How does a small helical protein hold a surface that is part oily and part polar? The site on the MEKHLA domain-containing protein from Providencia mixes prolines and aromatic rings with acidic side chains and exposed backbone. A binder has to cover the nonpolar parts without stranding the polar groups between them.

Target sequence: MKIFLERDLLKKIDMCFMRLNNSPLPVPDDIDDRYLWLHECAPYAIVAHDALLDPYFIYANQTALTCFKYSREEFLQMRSRFSAIYGERAERQRLLDDVHHNGIVYDYSGIRIDKMKMPFTIYDGIVWQLTDERYGSHENTWGQAACFYYQLNDKVSV

Starting design, a 66-residue minibinder with three helices: MSIDRAEFFRNFGRYYREHFNPELARAYRAALRARGSSGDRRDRFRSRFDLLRELAWELYQERLRR

All structures and binding outcomes here come from computation, and none has been measured. Each variant is made from the current lead and compared with it, beginning with the starting design. Mutations are always in the binder.

The first variant changes tyrosine 16 to histidine, arginine 17 to lysine and arginine 42 to valine. The predicted effect is strongly negative. In helix 1, Tyr16 lies against the target's Pro43 and Tyr150 and hydrogen-bonds to its Tyr123, while Arg17 reaches the target's Glu40 backbone and Thr63. Neither shorter replacement keeps a stable contact. In helix 3, Val42 only grazes the target's Asn21.

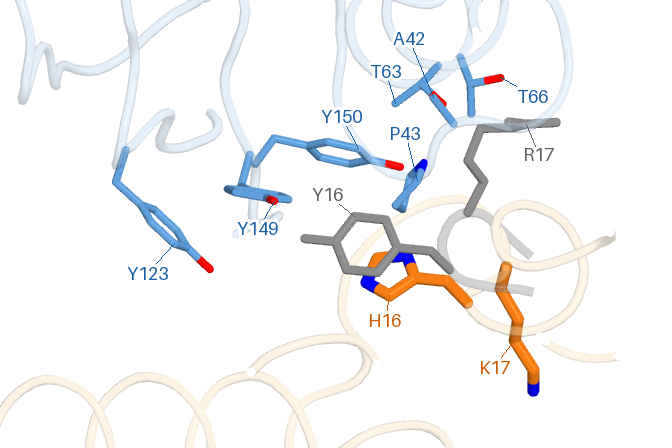
Tyrosine 16 to histidine and arginine 17 to lysine near the target's Pro43, Thr63 and Tyr150, with old side chains gray, new ones orange and target residues blue. Only one of the repeated predictions is pictured each time, with dashes for its possible hydrogen bonds; the text follows the consensus of the predictions, so the two can differ.

Next come arginine 10 to methionine, arginine 17 to tyrosine and arginine 53 to proline, a set disfavored by the calculation. Met10 trades a salt bridge with the target's Asp30 for contact with its Ile31. Tyr17 abandons arginine's partners for the target's Tyr150 backbone. The binder shifts, and its Phe9 and Gly13 lose their hydrogen bonds. Pro53, away from the target, may also strain helix 3.

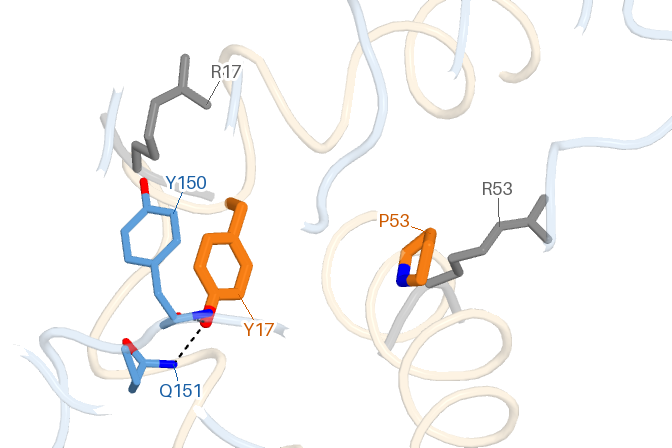
Arginine 17 to tyrosine and arginine 53 to proline, with the target's Tyr150 and Gln151 and the lead overlaid on the new pose.

With arginine 10 to isoleucine, tyrosine 16 to isoleucine and asparagine 21 to valine, the predicted effect is negative. The binder's Asn21, in the loop after helix 1, hydrogen-bonds to the backbone of the target's Tyr150 and Leu152, which valine's side chain cannot do. Ile16 likewise lacks tyrosine's hydroxyl and only brushes the target. Ile10 gives up the salt bridge, though its backbone bonds to the target's Trp37.

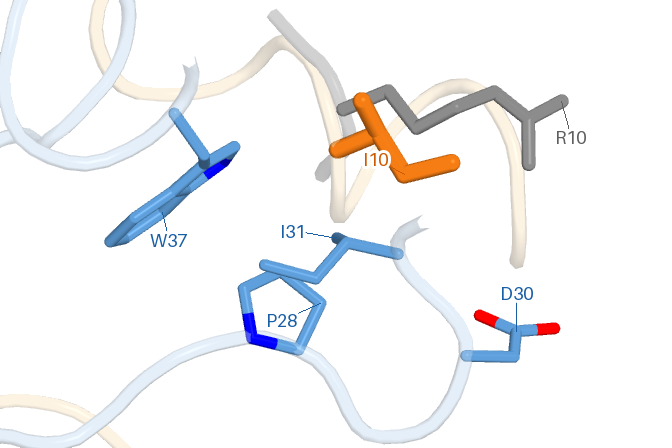
Arginine 10 to isoleucine beside the target's Pro28, Asp30, Ile31 and Trp37.

Phenylalanine 12 to histidine, asparagine 21 to arginine and arginine 46 to valine are together heavily disfavored. The calculation cannot place this variant reliably, so its contacts are unknown. In the lead, Phe12 and Arg46 rest against the target's Pro43 and Pro26, respectively. Disturbing both along with the loop's hydrogen bonds may remove too much support.

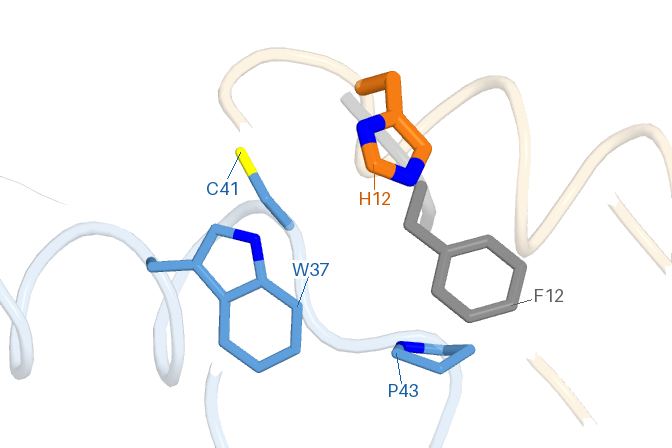
Phenylalanine 12 to histidine, overlaid on the lead's pose near the target's Trp37, Cys41 and Pro43.

For arginine 41 to proline alone, the predicted effect is positive, and this variant becomes the current lead. Both residues touch the target's Tyr106, so the contacts at this position do not explain the gain. Proline suits an aromatic neighbor and is often comfortable near the start of a helix, where it may steady helix 3.

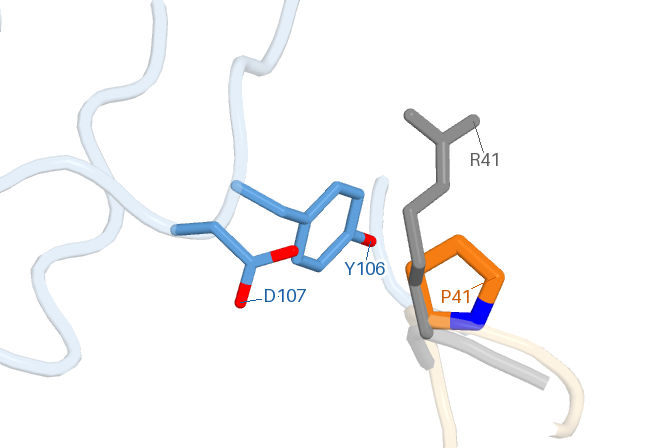
Arginine 41 to proline beside the target's Tyr106 and Asp107.

Changing phenylalanine 9 to serine has a large negative predicted effect. The ring lies against the target's Pro28, which small, polar serine hardly reaches. Farther along, the binder's Tyr16 and Asn21 lose hydrogen bonds, suggesting that Phe9 helps position all of helix 1.

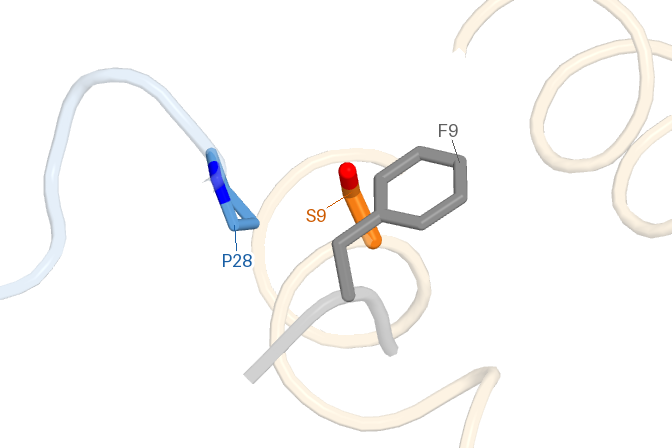
Phenylalanine 9 to serine next to the target's Pro28.

The calculation strongly disfavors phenylalanine 12 to histidine combined with arginine 26 to lysine and arginine 44 to lysine. His12 still meets the target's Pro43, and Lys44 keeps the salt bridge to its Asp107. Lys26, in helix 2, loses the bridge to the target's Asp154. Preserving charge need not preserve a contact, although histidine's greater polarity could also contribute.

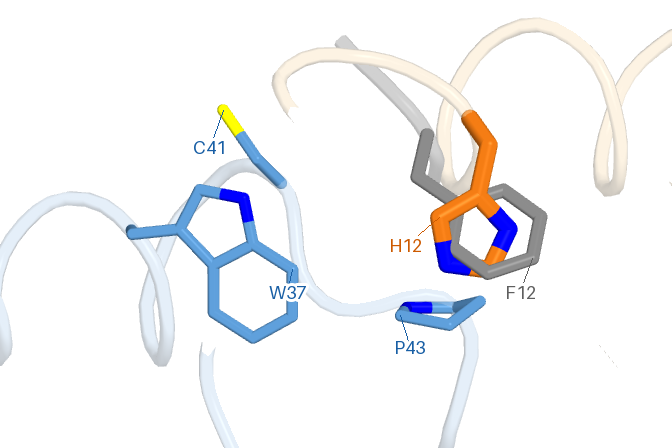
Phenylalanine 12 to histidine among the target's Trp37, Cys41 and Pro43.

Alanine 25 to glycine, phenylalanine 49 to aspartate and leucine 52 to isoleucine give a sharply negative prediction, with no dependable binding pose. In the lead, Phe49 fills a nonpolar patch formed by the target's Pro26, Val27, Pro28, Trp37, Pro43 and Tyr44. Burying a charge there is the likeliest problem. Glycine could also loosen helix 2, and isoleucine reshapes the contact with the target's Pro43 and Tyr149.

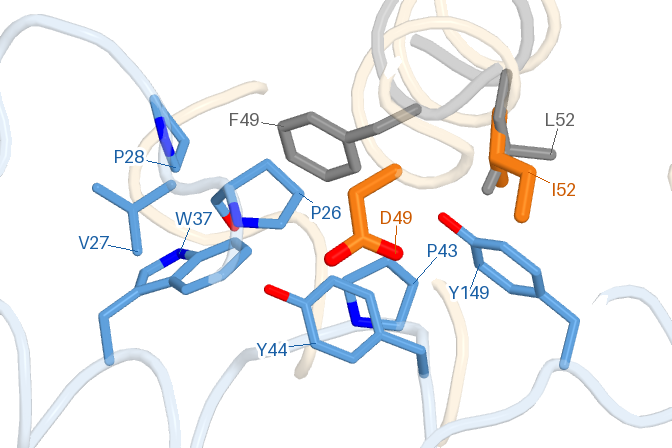
Phenylalanine 49 to aspartate and leucine 52 to isoleucine, overlaid on the lead's pose by the target's Pro26, Trp37, Pro43 and Tyr149.

Another variant changes isoleucine 3 to leucine, asparagine 21 to threonine and proline 41 to arginine. It is strongly disfavored. Position 3 stays off the interface, and Arg41 still touches the target's Tyr106, though it undoes the earlier favored mutation. Thr21 loses the bonds to the target's Tyr150 and Leu152 backbone, suggesting that polarity alone cannot replace asparagine's amide.

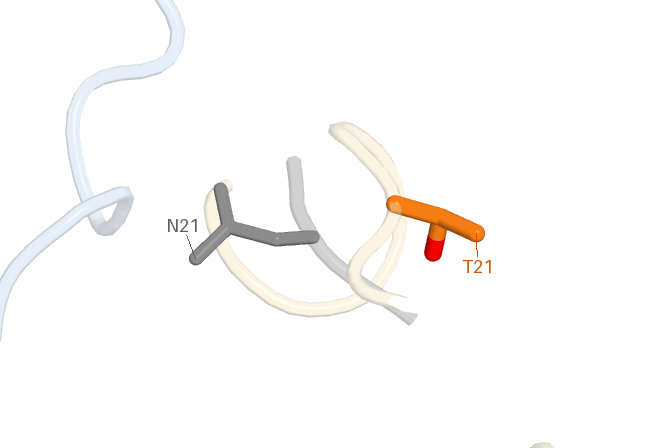
Asparagine 21 to threonine, with the lead overlaid on the new pose and no target residue near enough to draw.

The predicted effect of tyrosine 16 to leucine, arginine 26 to lysine and phenylalanine 45 to methionine is also strongly negative. Met45 keeps the ring's partners, including the target's Tyr44, Ile126 and Tyr149, and adds its Phe17. Leu16 retains contact with the target's Pro43 but loses tyrosine's hydrogen bonds. Lys26 again misses the target's Asp154, and the binder's Asn21 loses its bonds too.

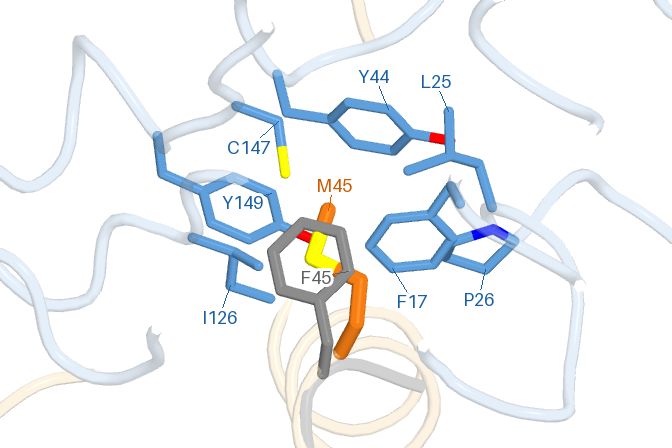
Phenylalanine 45 to methionine among the target's Phe17, Pro26, Tyr44, Ile126 and Tyr149.

Arginine 10 to valine, glycine 13 to asparagine and arginine 17 to leucine are heavily disfavored as a group. Gly13 makes a backbone-to-backbone hydrogen bond with the target's Cys41. Asn13 loses it and instead bonds to the target's Glu40 backbone and Thr63, formerly Arg17's partners. Leu17 turns to the target's Tyr150, and Val10 makes little contact. The new bonds apparently do not compensate.

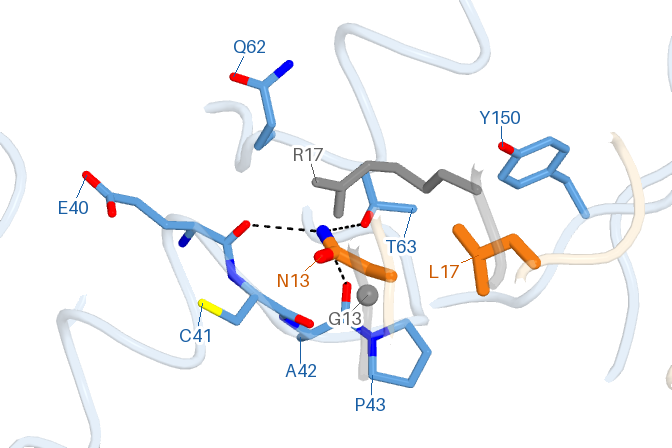
Glycine 13 to asparagine and arginine 17 to leucine near the target's Glu40, Cys41, Thr63 and Tyr150.

For alanine 6 to arginine, arginine 10 to tryptophan and arginine 29 to glutamine, the predicted effect is large and negative. Local contacts explain little: Arg6 remains peripheral, Gln29 keeps the target's Tyr123 and Gln151, and Trp10 adds contact with its Trp37. The binder's Arg17 and Leu52 do lose contacts, so the added bulk may nudge the helices.

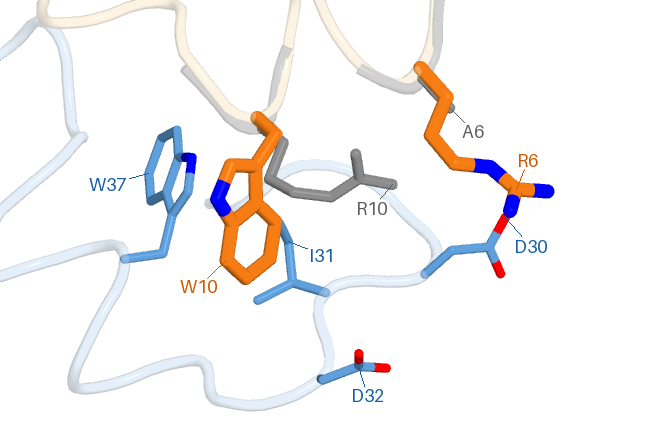
Alanine 6 to arginine and arginine 10 to tryptophan near the target's Asp30, Ile31 and Trp37.

On its own, phenylalanine 20 to aspartate is strongly disfavored. Phe20 has no lasting contact with the target, and Asp20 merely skims the target's Asn153. Yet the binder's nearby Tyr16 and Asn21 lose hydrogen bonds. The ring probably supports the binder's own structure at the end of helix 1.

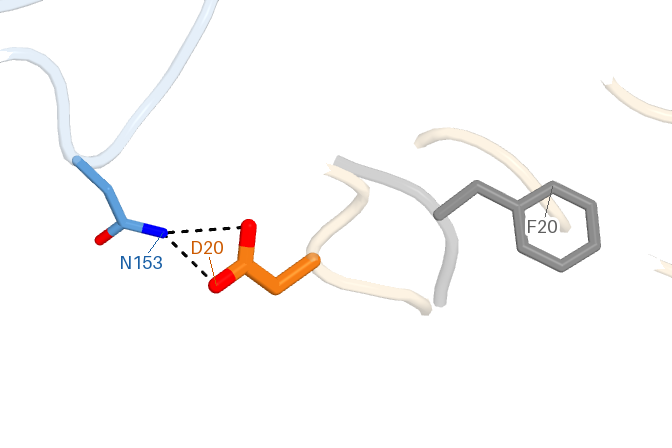
Phenylalanine 20 to aspartate near the target's Asn153, with the lead overlaid on the new pose.

Leucine 52 to phenylalanine has a negative predicted effect. Both side chains sit against the target's Pro43 and Tyr149, but the binder's Tyr16 loses its hydrogen bond to the target's Tyr123. The larger ring may crowd a space that leucine already fills.

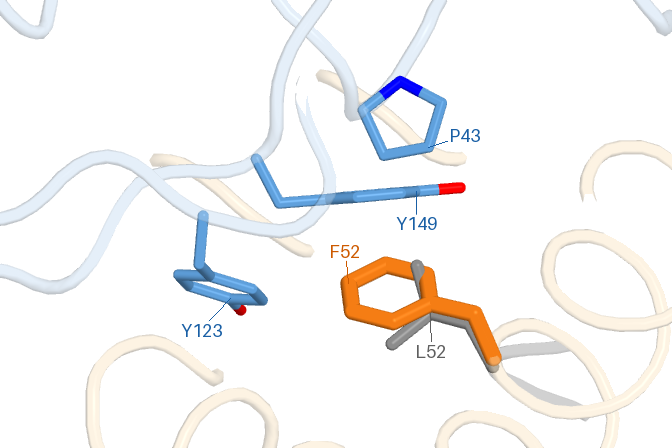
Leucine 52 to phenylalanine among the target's Pro43, Tyr123 and Tyr149.

The combination of arginine 10 to alanine, tyrosine 28 to methionine and serine 47 to leucine is favored by the calculation and becomes the current lead. Ala10 makes only light contact. Met28 gives up the target's Tyr149 and a hydrogen bond to its Asp124, but stays against its Tyr123, now joined by the binder's Leu32. Leu47 does not engage the target. Alanine and leucine may stabilize their helices, but no single mutation can be credited.

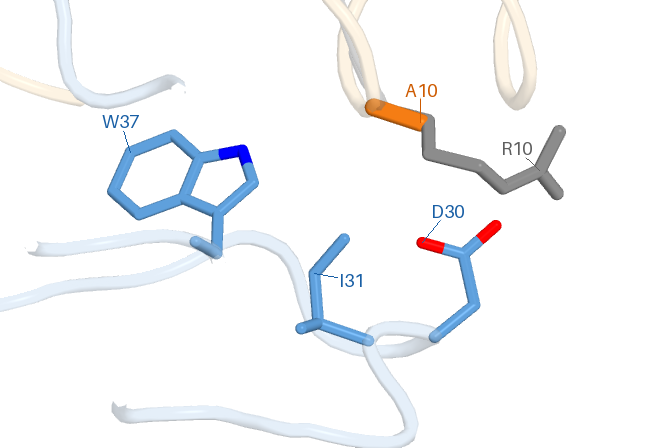
Arginine 10 to alanine beside the target's Asp30, Ile31 and Trp37.

In this new background, leucine 52 to phenylalanine is strongly disfavored. The ring again keeps leucine's partners while the binder's Tyr16 loses its bond to the target's Tyr123. The repeat supports the idea of a size limit here.

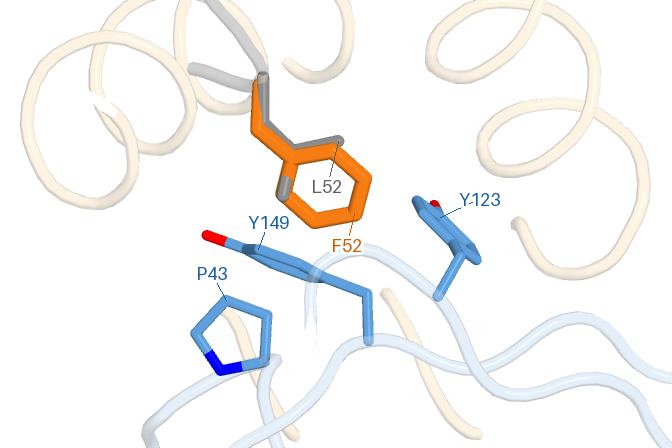
Leucine 52 to phenylalanine in the updated lead, with the target's Pro43, Tyr123 and Tyr149.

Phenylalanine 9 to serine also returns, with a strongly negative predicted effect. Ser9 scarcely reaches the target's Pro28 and Trp37, and the binder's Tyr16 and Asn21 again lose hydrogen bonds. Helix 3 picks up contacts around the target's Tyr149, apparently too little to make up the loss.

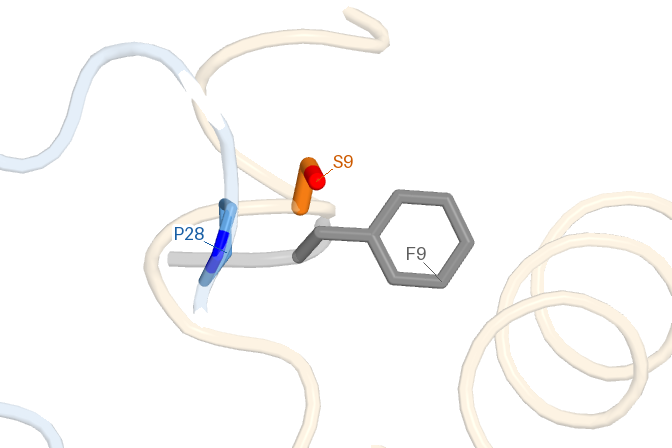
Phenylalanine 9 to serine in the updated lead, beside the target's Pro28.

Phenylalanine 12 to glutamate, glycine 13 to tyrosine and arginine 42 to alanine are heavily disfavored. Glu12 leaves the target's Pro43, while Tyr13 moves against that proline and the target's Trp37, losing glycine's backbone bond. Ala42 exchanges the target's Asn21 for its Tyr106. The binder is repositioned and its Tyr16 loses its hydrogen bonds, plausibly because a ring cannot fit where glycine sat.

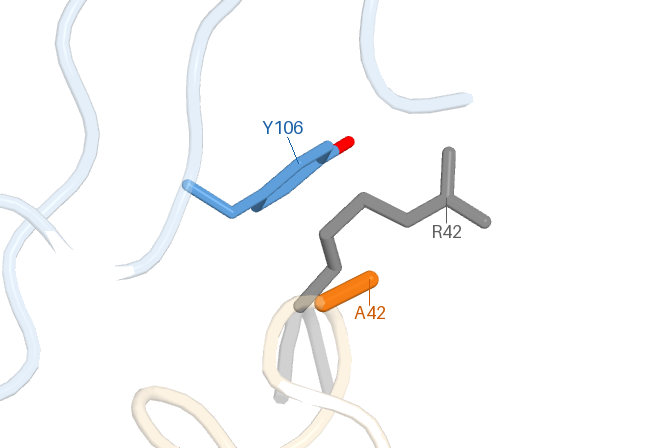
Arginine 42 to alanine near the target's Tyr106, with the lead overlaid on the new pose.

The best design overall carries Ala10, Met28, Pro41 and Leu47. It is favored over the starting design, and its interface is predicted with confidence.

Final sequence: MSIDRAEFFANFGRYYREHFNPELARAMRAALRARGSSGDPRDRFRLRFDLLRELAWELYQERLRR

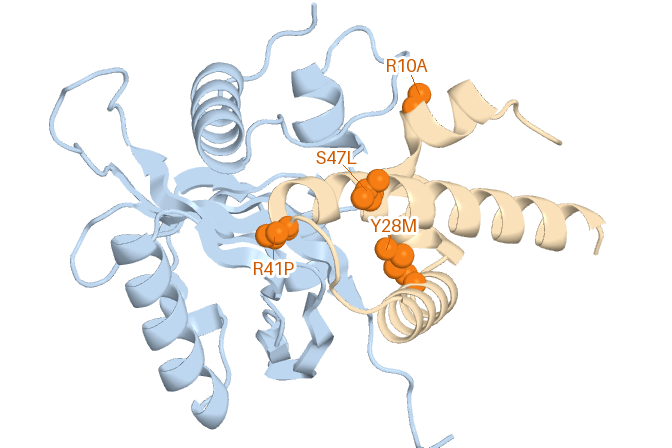
The final complex, with the target pale blue, the binder pale orange and side chains that differ from the start shown as orange spheres.

For this target, the predictions favor a nonpolar center with precisely placed polar groups around it. The binder's Phe9, Phe12, Phe45, Phe49 and Leu52 cover the surface around the target's Pro26, Pro28, Pro43 and Tyr149. Single mutations support a ring over serine at binder position 9, leucine over phenylalanine at 52, phenylalanine over aspartate at 20, and proline over arginine at 41.

Evidence for the polar contacts is less direct, because those residues changed in groups. It points to keeping the binder's Gly13 for close backbone approach, Tyr16 for its ring and hydroxyl, Arg17 for reach, and Asn21 for bonding to the target's backbone. The binder's Arg26, Arg44 and Arg48 pair with the target's Asp154, Asp107 and Asp124. Positions 10 and 28 can do without their original polar side chains, at least alongside Leu47.

The predictions argue against charge in the nonpolar center, bulk at binder positions 13 and 52, and lysine as an automatic substitute for arginine. Many disfavored variants keep or gain a local contact while losing the hydrogen bonds of the binder's Tyr16 or Asn21, so those bonds are worth checking after any mutation.